User: The target is an RNA-binding S4 domain-containing protein from Hyphomicrobiales.

Target sequence: MPGTPPPPAGAEPARQRLDKWLWFTRVVKTRSLAARLVTEGHVRVNSVRVETASKAVKPGDVVTVALERHVRVLKVLAGGERRGPAPEAQTLYEDLAPRPSPSAGADAESDADEADG

Starting binder: SSMEEEDERLYRMMKRFAKRMGLSEEEYDQVEDAFLDTVNHRGSVEAQARTFRRTVREFLARKAQ

In silico complex, binder last:
Amino acid sequence: MPGTPPPPAGAEPARQRLDKWLWFTRVVKTRSLAARLVTEGHVRVNSVRVETASKAVKPGDVVTVALERHVRVLKVLAGGERRGPAPEAQTLYEDLAPRPSPSAGADAESDADEADG
Amino acid sequence: SSMEEEDERLYRMMKRFAKRMGLSEEEYDQVEDAFLDTVNHRGSVEAQARTFRRTVREFLARKAQ
Repeated sequence: MPGTPPPPAGAEPARQRLDKWLWFTRVVKTRSLAARLVTEGHVRVNSVRVETASKAVKPGDVVTVALERHVRVLKVLAGGERRGPAPEAQTLYEDLAPRPSPSAGADAESDADEADG
Repeated sequence: SSMEEEDERLYRMMKRFAKRMGLSEEEYDQVEDAFLDTVNHRGSVEAQARTFRRTVREFLARKAQ
């Protein structure tokens, strides 16, 4: 194919808004939720709490996100151009704290059977 | 969670309004950035939608100058 698409020159700027990056990586489902988590103090960049959703992140930064059930620790590898499918999203970061083994035994407690007396 | 459901509802309202007002995708992106920088994230969905609509109208007013 002689017609290669032009390179995505805007895809690699060191400055990508933290709220967009969290959305592009699929860490959060919506930009509004990403911005809310940042402004409510649930996100750190390089161990420093960030409360400004537009804070720029760049390759090499380490982003920590405290979610309701777990914490994500992600090294920024690149900015995104869009919220693509999961394999594309995963190219934007390195997961520095992957979740523990999926062994369900010790901590797989659901609420006890609902009592219905 | 109900927080995610409220955020999804807000996004649908925002997209619908922006389309109705004729924003291009690039204009929507600019307006969304401005909106998220200024909105009270603790406000109700209705209050946030009002803020978004105001942001769109201010953007269009500046564009018309």

All structures here are modeled, so every effect on binding is a prediction rather than a measurement.

What happens with threonine in place of the binder's Glu32 and glutamate in place of its Asp33?

Model: Predicted binding is about the same, so the starting design remains the baseline. In the second helix, Thr32 gives up glutamate's packing and salt bridge with target Arg31. Glu33 packs against that arginine and pairs with target Arg17 instead of Lys20, which may compensate.

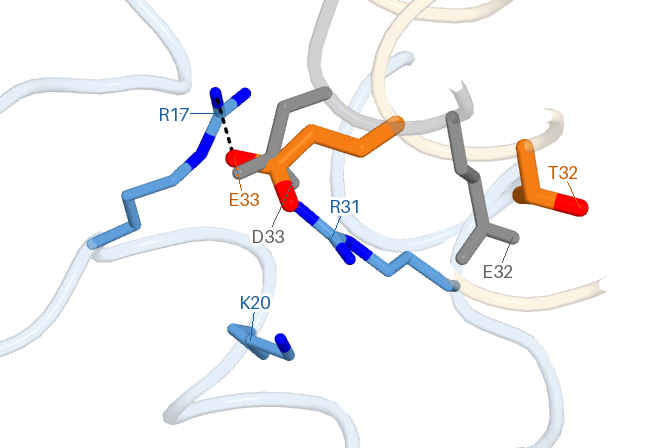
Threonine for Glu32 and glutamate for Asp33, old side chains gray and new ones orange, with target Arg17, Lys20 and Arg31 in blue. Throughout, dashed lines are the polar contacts of just the one model drawn; the description keeps to bonds found in a majority of the models.

User: What about tryptophan in place of Glu32 and phenylalanine in place of Leu36?

Model: This is a far poorer predicted binder, with no reliable placement on the target. Glu32 pairs with target Arg31, and Leu36 nestles against target Arg31, Ser32 and Ala35. Bulky rings may not fit there.

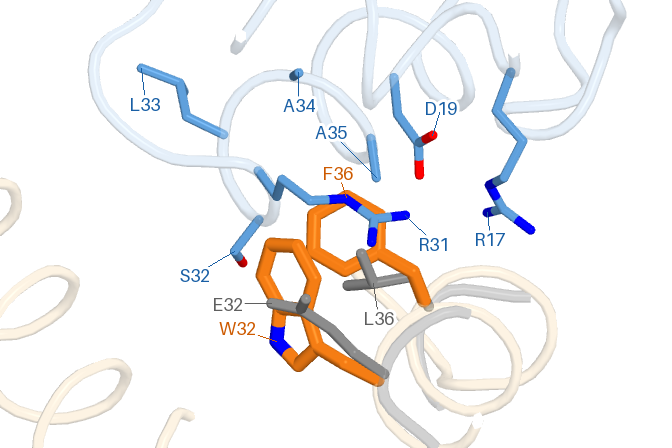
Tryptophan for Glu32 and phenylalanine for Leu36, overlaid on the baseline pose near target Arg31, Ser32 and Ala35.

User: And glutamine in place of Asp29, with lysine in place of Leu36?

Model: These are expected to reduce affinity greatly, and the binding geometry becomes uncertain. Asp29 forms salt bridges with target Lys20 and Arg31, so removing its charge while adding a positive one nearby probably suits this basic patch badly.

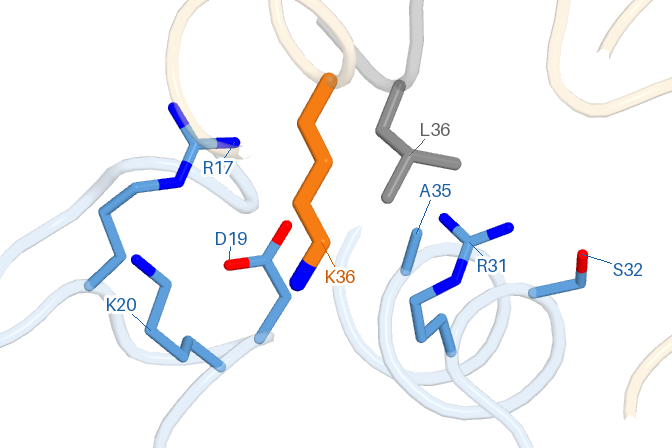
Lysine for Leu36, near target Arg31, Ser32 and Ala35.

User: How about aspartate in place of Tyr11 and tyrosine in place of Glu32?

Model: The pair is far superior by the score and becomes the baseline. Asp11, in the first helix, still rests against target Thr30. Tyr32 keeps the packing against target Arg31 and trades the salt bridge for a hydrogen bond to the backbone of target Ser32. Binder Asp7 gains a salt bridge to target Arg36, while Leu36 loses contact with target Ser32. Neither substitution can take sole credit.

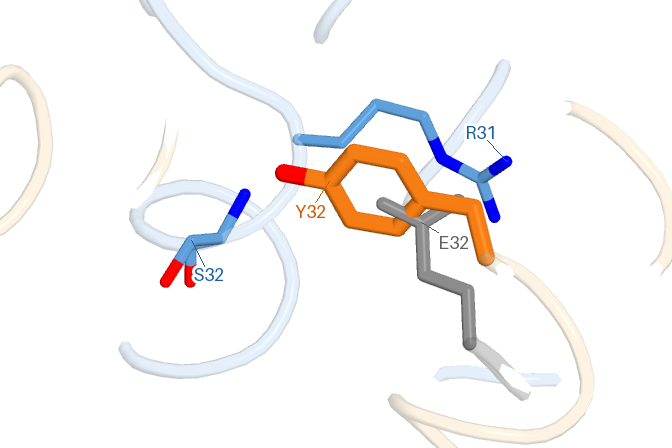
Tyrosine for Glu32, beside target Arg31 and Ser32.

User: What comes of asparagine in place of Asp11 and tryptophan in place of Tyr32?

Model: Expected affinity falls sharply. Asn11 hydrogen-bonds to target Ser32, but Trp32 lacks tyrosine's backbone bond. Binder Asp7 and Glu8 also lose their salt bridges to target Arg36 and Lys29, which may outweigh the new contacts.

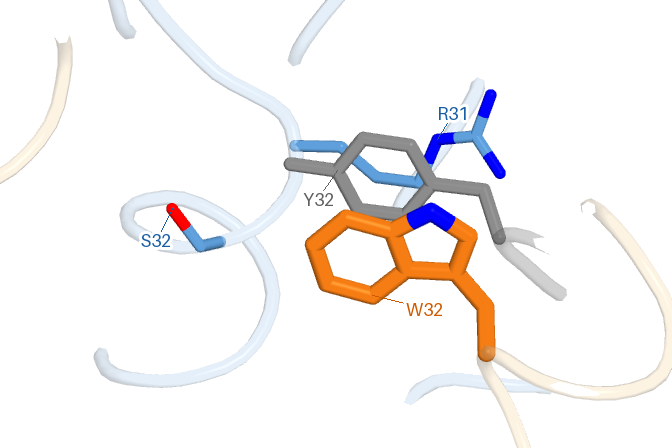
Tryptophan for Tyr32, beside target Arg31 and Ser32.

User: Suppose the round puts aspartate in place of Glu25 and serine in place of Asp33?

Model: It gives a much poorer predicted binder, whose position is unresolved. Glu25 has no lasting target contact, whereas Asp33 pairs with target Arg17, Lys20 and Arg31. Losing that charge is the likelier cause in this baseline.

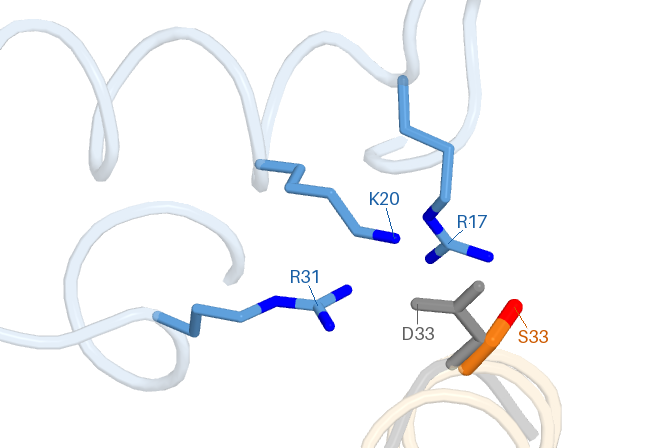
Serine for Asp33, overlaid on the baseline pose near target Arg17, Lys20 and Arg31.

User: And isoleucine in place of Leu10, with tryptophan in place of Tyr32?

Model: That is far inferior by the score. Either side chain at position 10 only grazes target Ser32. Trp32 again lacks the backbone bond, and binder Leu36 and His41 lose packing against target Arg31 and Ala35, although Asp11 and Asp33 gain hydrogen bonds. Tryptophan is a recurring suspect, but has not appeared alone.

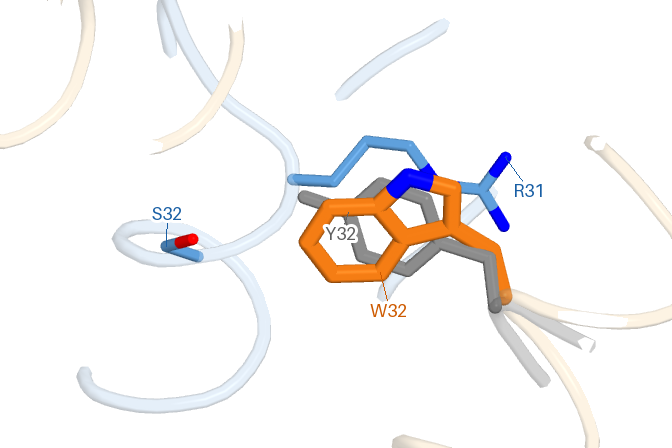
Tryptophan for Tyr32, with target Arg31 and Ser32.

User: What about glutamate in place of Asp29 and tyrosine in place of His41?

Model: A large reduction in affinity is expected, and no dependable arrangement emerges. Asp29 pairs with target Lys20 and Arg31, while His41, in a loop, lies against target Ala35 and Thr39. A longer side chain could upset either site.

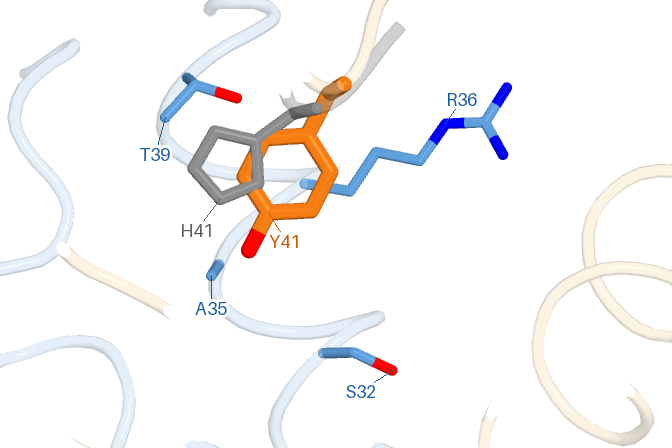
Tyrosine for His41, near target Ala35, Arg36 and Thr39.

User: How do lysine in place of Glu8 and glutamate in place of Asp33 fare?

Model: They make a far poorer predicted binder. Lys8 loses the salt bridge to target Lys29 and may repel it. Glu33 still pairs with target Lys20 and Arg31, but only packs against Arg17.

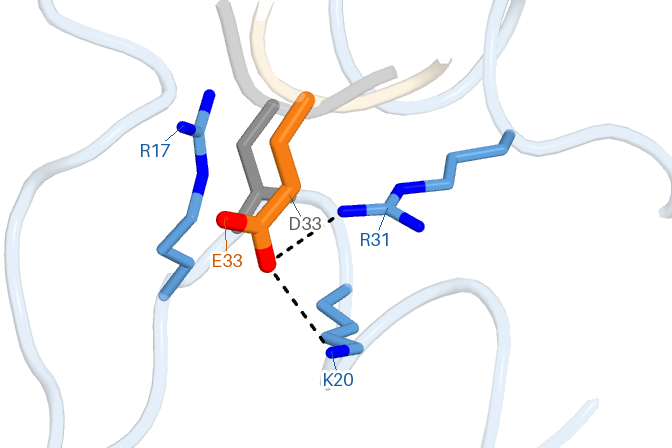
Glutamate for Asp33, near target Arg17, Lys20 and Arg31.

User: What about methionine in place of Asp7 and phenylalanine in place of His41?

Model: Together they are expected to enhance affinity, and both enter the baseline. Met7 gives up aspartate's hydrogen bond and salt bridge but lies across target Ser32, Leu33 and Arg36. Phe41 meets target Ala35 and Arg36, where histidine meets Ala35 and Thr39, and binder Glu4 now touches target Leu33. Nonpolar side chains plausibly suit this target helix, including the hydrocarbon stem of its arginine.

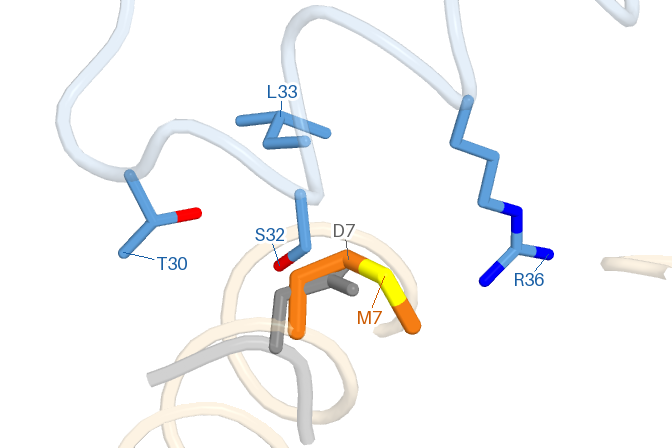
Methionine for Asp7, near target Ser32, Leu33 and Arg36.

User: And isoleucine in place of Met3, with asparagine in place of Met7?

Model: The result is inferior by the score. Ile3 keeps contact with target Arg36 but loses Leu33, while Asn7 hydrogen-bonds to target Ser32 and no longer reaches Arg36. Thinner nonpolar coverage may be responsible.

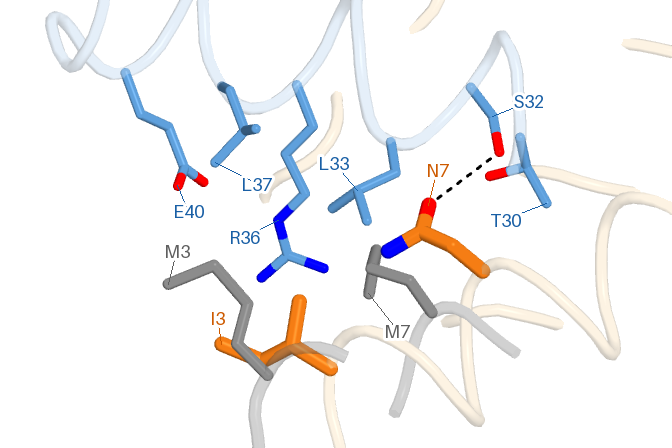
Isoleucine for Met3 and asparagine for Met7, near target Ser32, Leu33 and Arg36.

User: What follows from histidine in place of Glu6 and alanine in place of Asp33?

Model: Predicted affinity drops steeply. In this baseline Glu6 pairs with target Arg36, and Asp33 with target Arg31. The replacements hardly reach those arginines, and binder Leu36 loses contact with target Asp19. The missing charge pairs probably contribute.

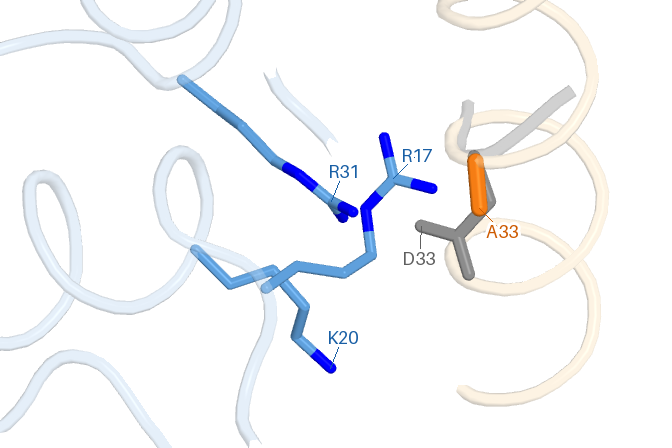
Alanine for Asp33, near target Arg17, Lys20 and Arg31.

User: How about isoleucine in place of Met7 and methionine in place of Leu36?

Model: This is a much poorer predicted binder, with no trustworthy bound structure. Met7 covers target Ser32, Leu33 and Arg36, and Leu36 sits against target Asp19, Arg31 and Ala35. Both replacements are nonpolar too, suggesting that shape matters at one or both sites.

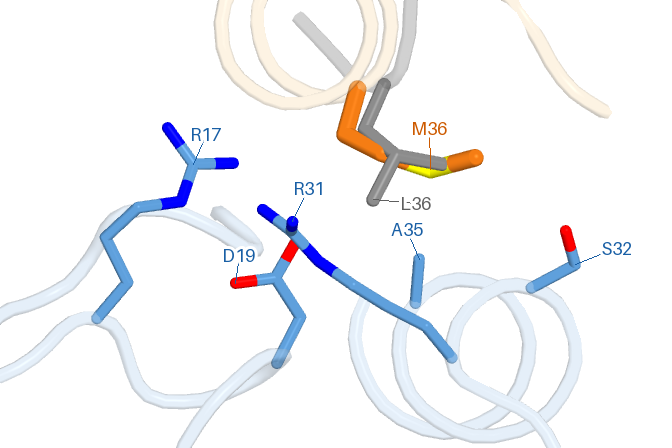
Methionine for Leu36, near target Asp19, Arg31 and Ala35.

User: And tyrosine in place of Glu6, with tryptophan in place of Glu8?

Model: By the score, it is far inferior. Tyr6 loses the salt bridge to target Arg36, and Trp8, replacing an already marginal contact, only brushes target Thr30. The rings seem to sacrifice useful charge without adding packing.

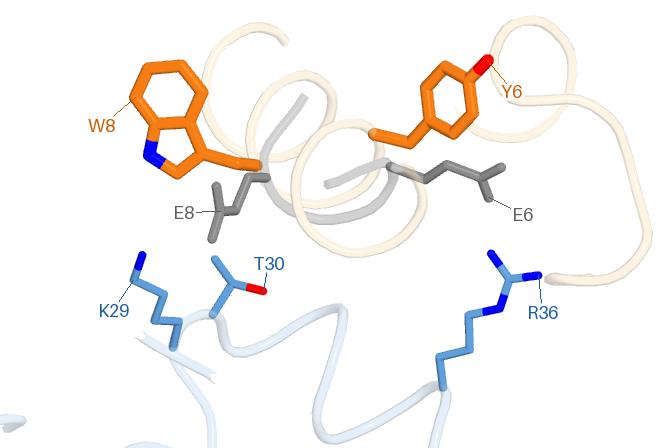
Tyrosine for Glu6 and tryptophan for Glu8, near target Lys29, Thr30 and Arg36.

User: What about glutamate in place of Met7 and asparagine in place of Asp33?

Model: They are expected to reduce affinity greatly, leaving the binder's placement in doubt. Losing methionine's packing around target Leu33 or aspartate's salt bridge to target Arg31 could explain it.

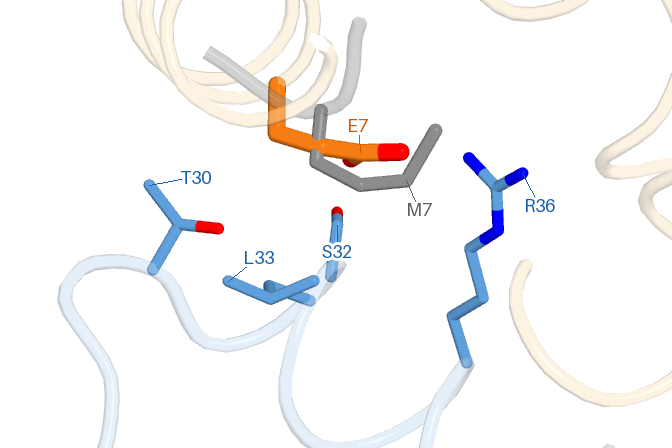
Glutamate for Met7, near target Ser32, Leu33 and Arg36.

User: And glutamate in place of Tyr32, with serine in place of Asp33?

Model: This is a better predicted binder and becomes the baseline. Glu32 gives up tyrosine's backbone bond but restores the starting salt bridge to target Arg31. Ser33 hydrogen-bonds to that arginine, dropping aspartate's salt bridge and its packing against target Arg17. Binder Leu36 shifts contact from target Asp19 to Ser32. Serine fares far worse in the earlier round beside Tyr32, so a neighboring acid may cover for it here, though other positions differ too.

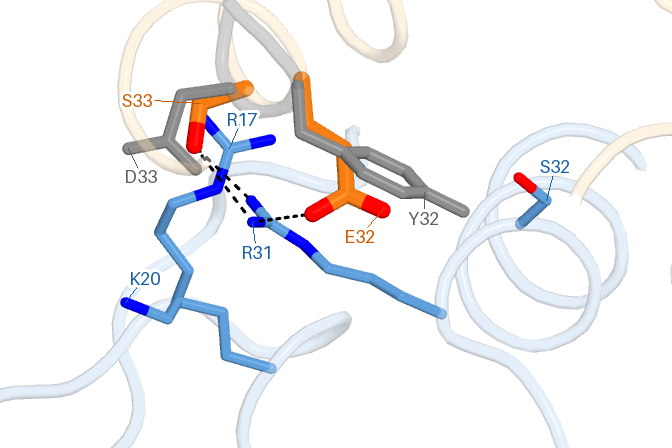
Glutamate for Tyr32 and serine for Asp33, near target Arg17, Arg31 and Ser32.

User: What happens with asparagine in place of Leu10 and histidine in place of Asp37?

Model: Expected affinity is much reduced. Neither new residue holds a target contact, and binder Phe41 loses its packing against target Thr39. Since Leu10 only skims the target, losing Asp37's salt bridge to target Arg17 is the likelier cause.

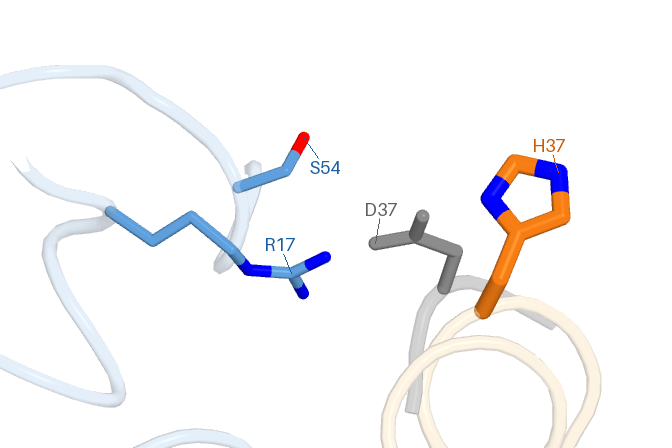
Histidine for Asp37, near target Arg17 and Ser54.

User: And leucine in place of Met3, with glutamine in place of Glu6?

Model: The variant is comparable by the score, so the baseline stays. Leu3 preserves the packing against target Leu33 and Arg36. Gln6 loses the salt bridge to that arginine and binder Glu4 leaves target Leu33, but a new hydrogen bond from Phe41's backbone to target Arg36 may compensate.

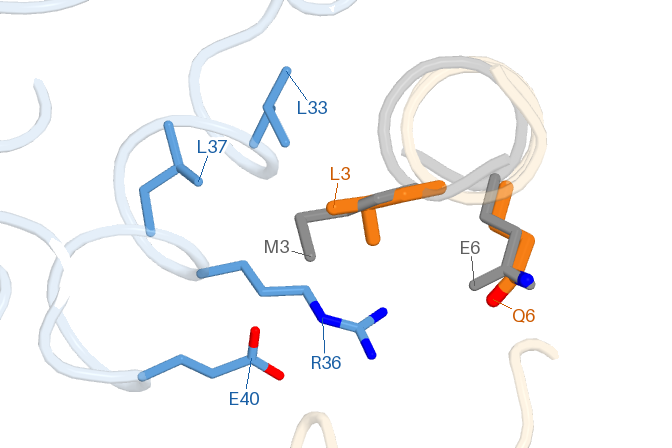
Leucine for Met3 and glutamine for Glu6, near target Leu33 and Arg36.

User: Which design is best overall, and what does this target want?

Model: The best carries Met7, Asp11, Ser33 and Phe41, with Glu32 restored, and is a far better predicted binder than the start, with a confidently modeled interface.

Final binder: SSMEEEMERLDRMMKRFAKRMGLSEEEYDQVESAFLDTVNFRGSVEAQARTFRRTVREFLARKAQ

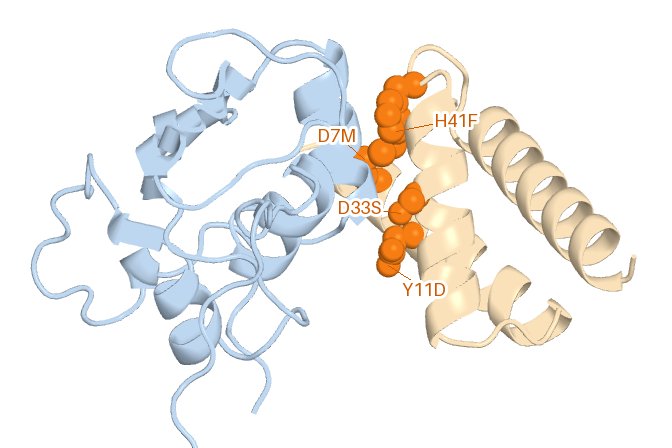
The final complex, target pale blue and binder pale orange, with side chains that differ from the start as orange spheres.

The predictions favor acids facing the target's basic residues: binder Asp29 at target Lys20 and Arg31, Asp37 at target Arg17, Glu8 at target Lys29 and, less strictly, Glu6 at target Arg36. They favor keeping an acid at position 32 or 33 near target Arg31, with Glu32 beside Ser33 in the best design, which also sets a small acid, Asp11, against target Thr30.

Along the target helix from Ser32 to Thr39, they favor well-fitted nonpolar side chains: methionine or leucine at binder position 3, methionine at 7, leucine at 36 and phenylalanine at 41. They disfavor lysine at 8 or 36, tryptophan at 32, isoleucine at 3 or 7, and aromatic rings at 6 and 8. Because every round pairs substitutions, each single-position preference remains an inference.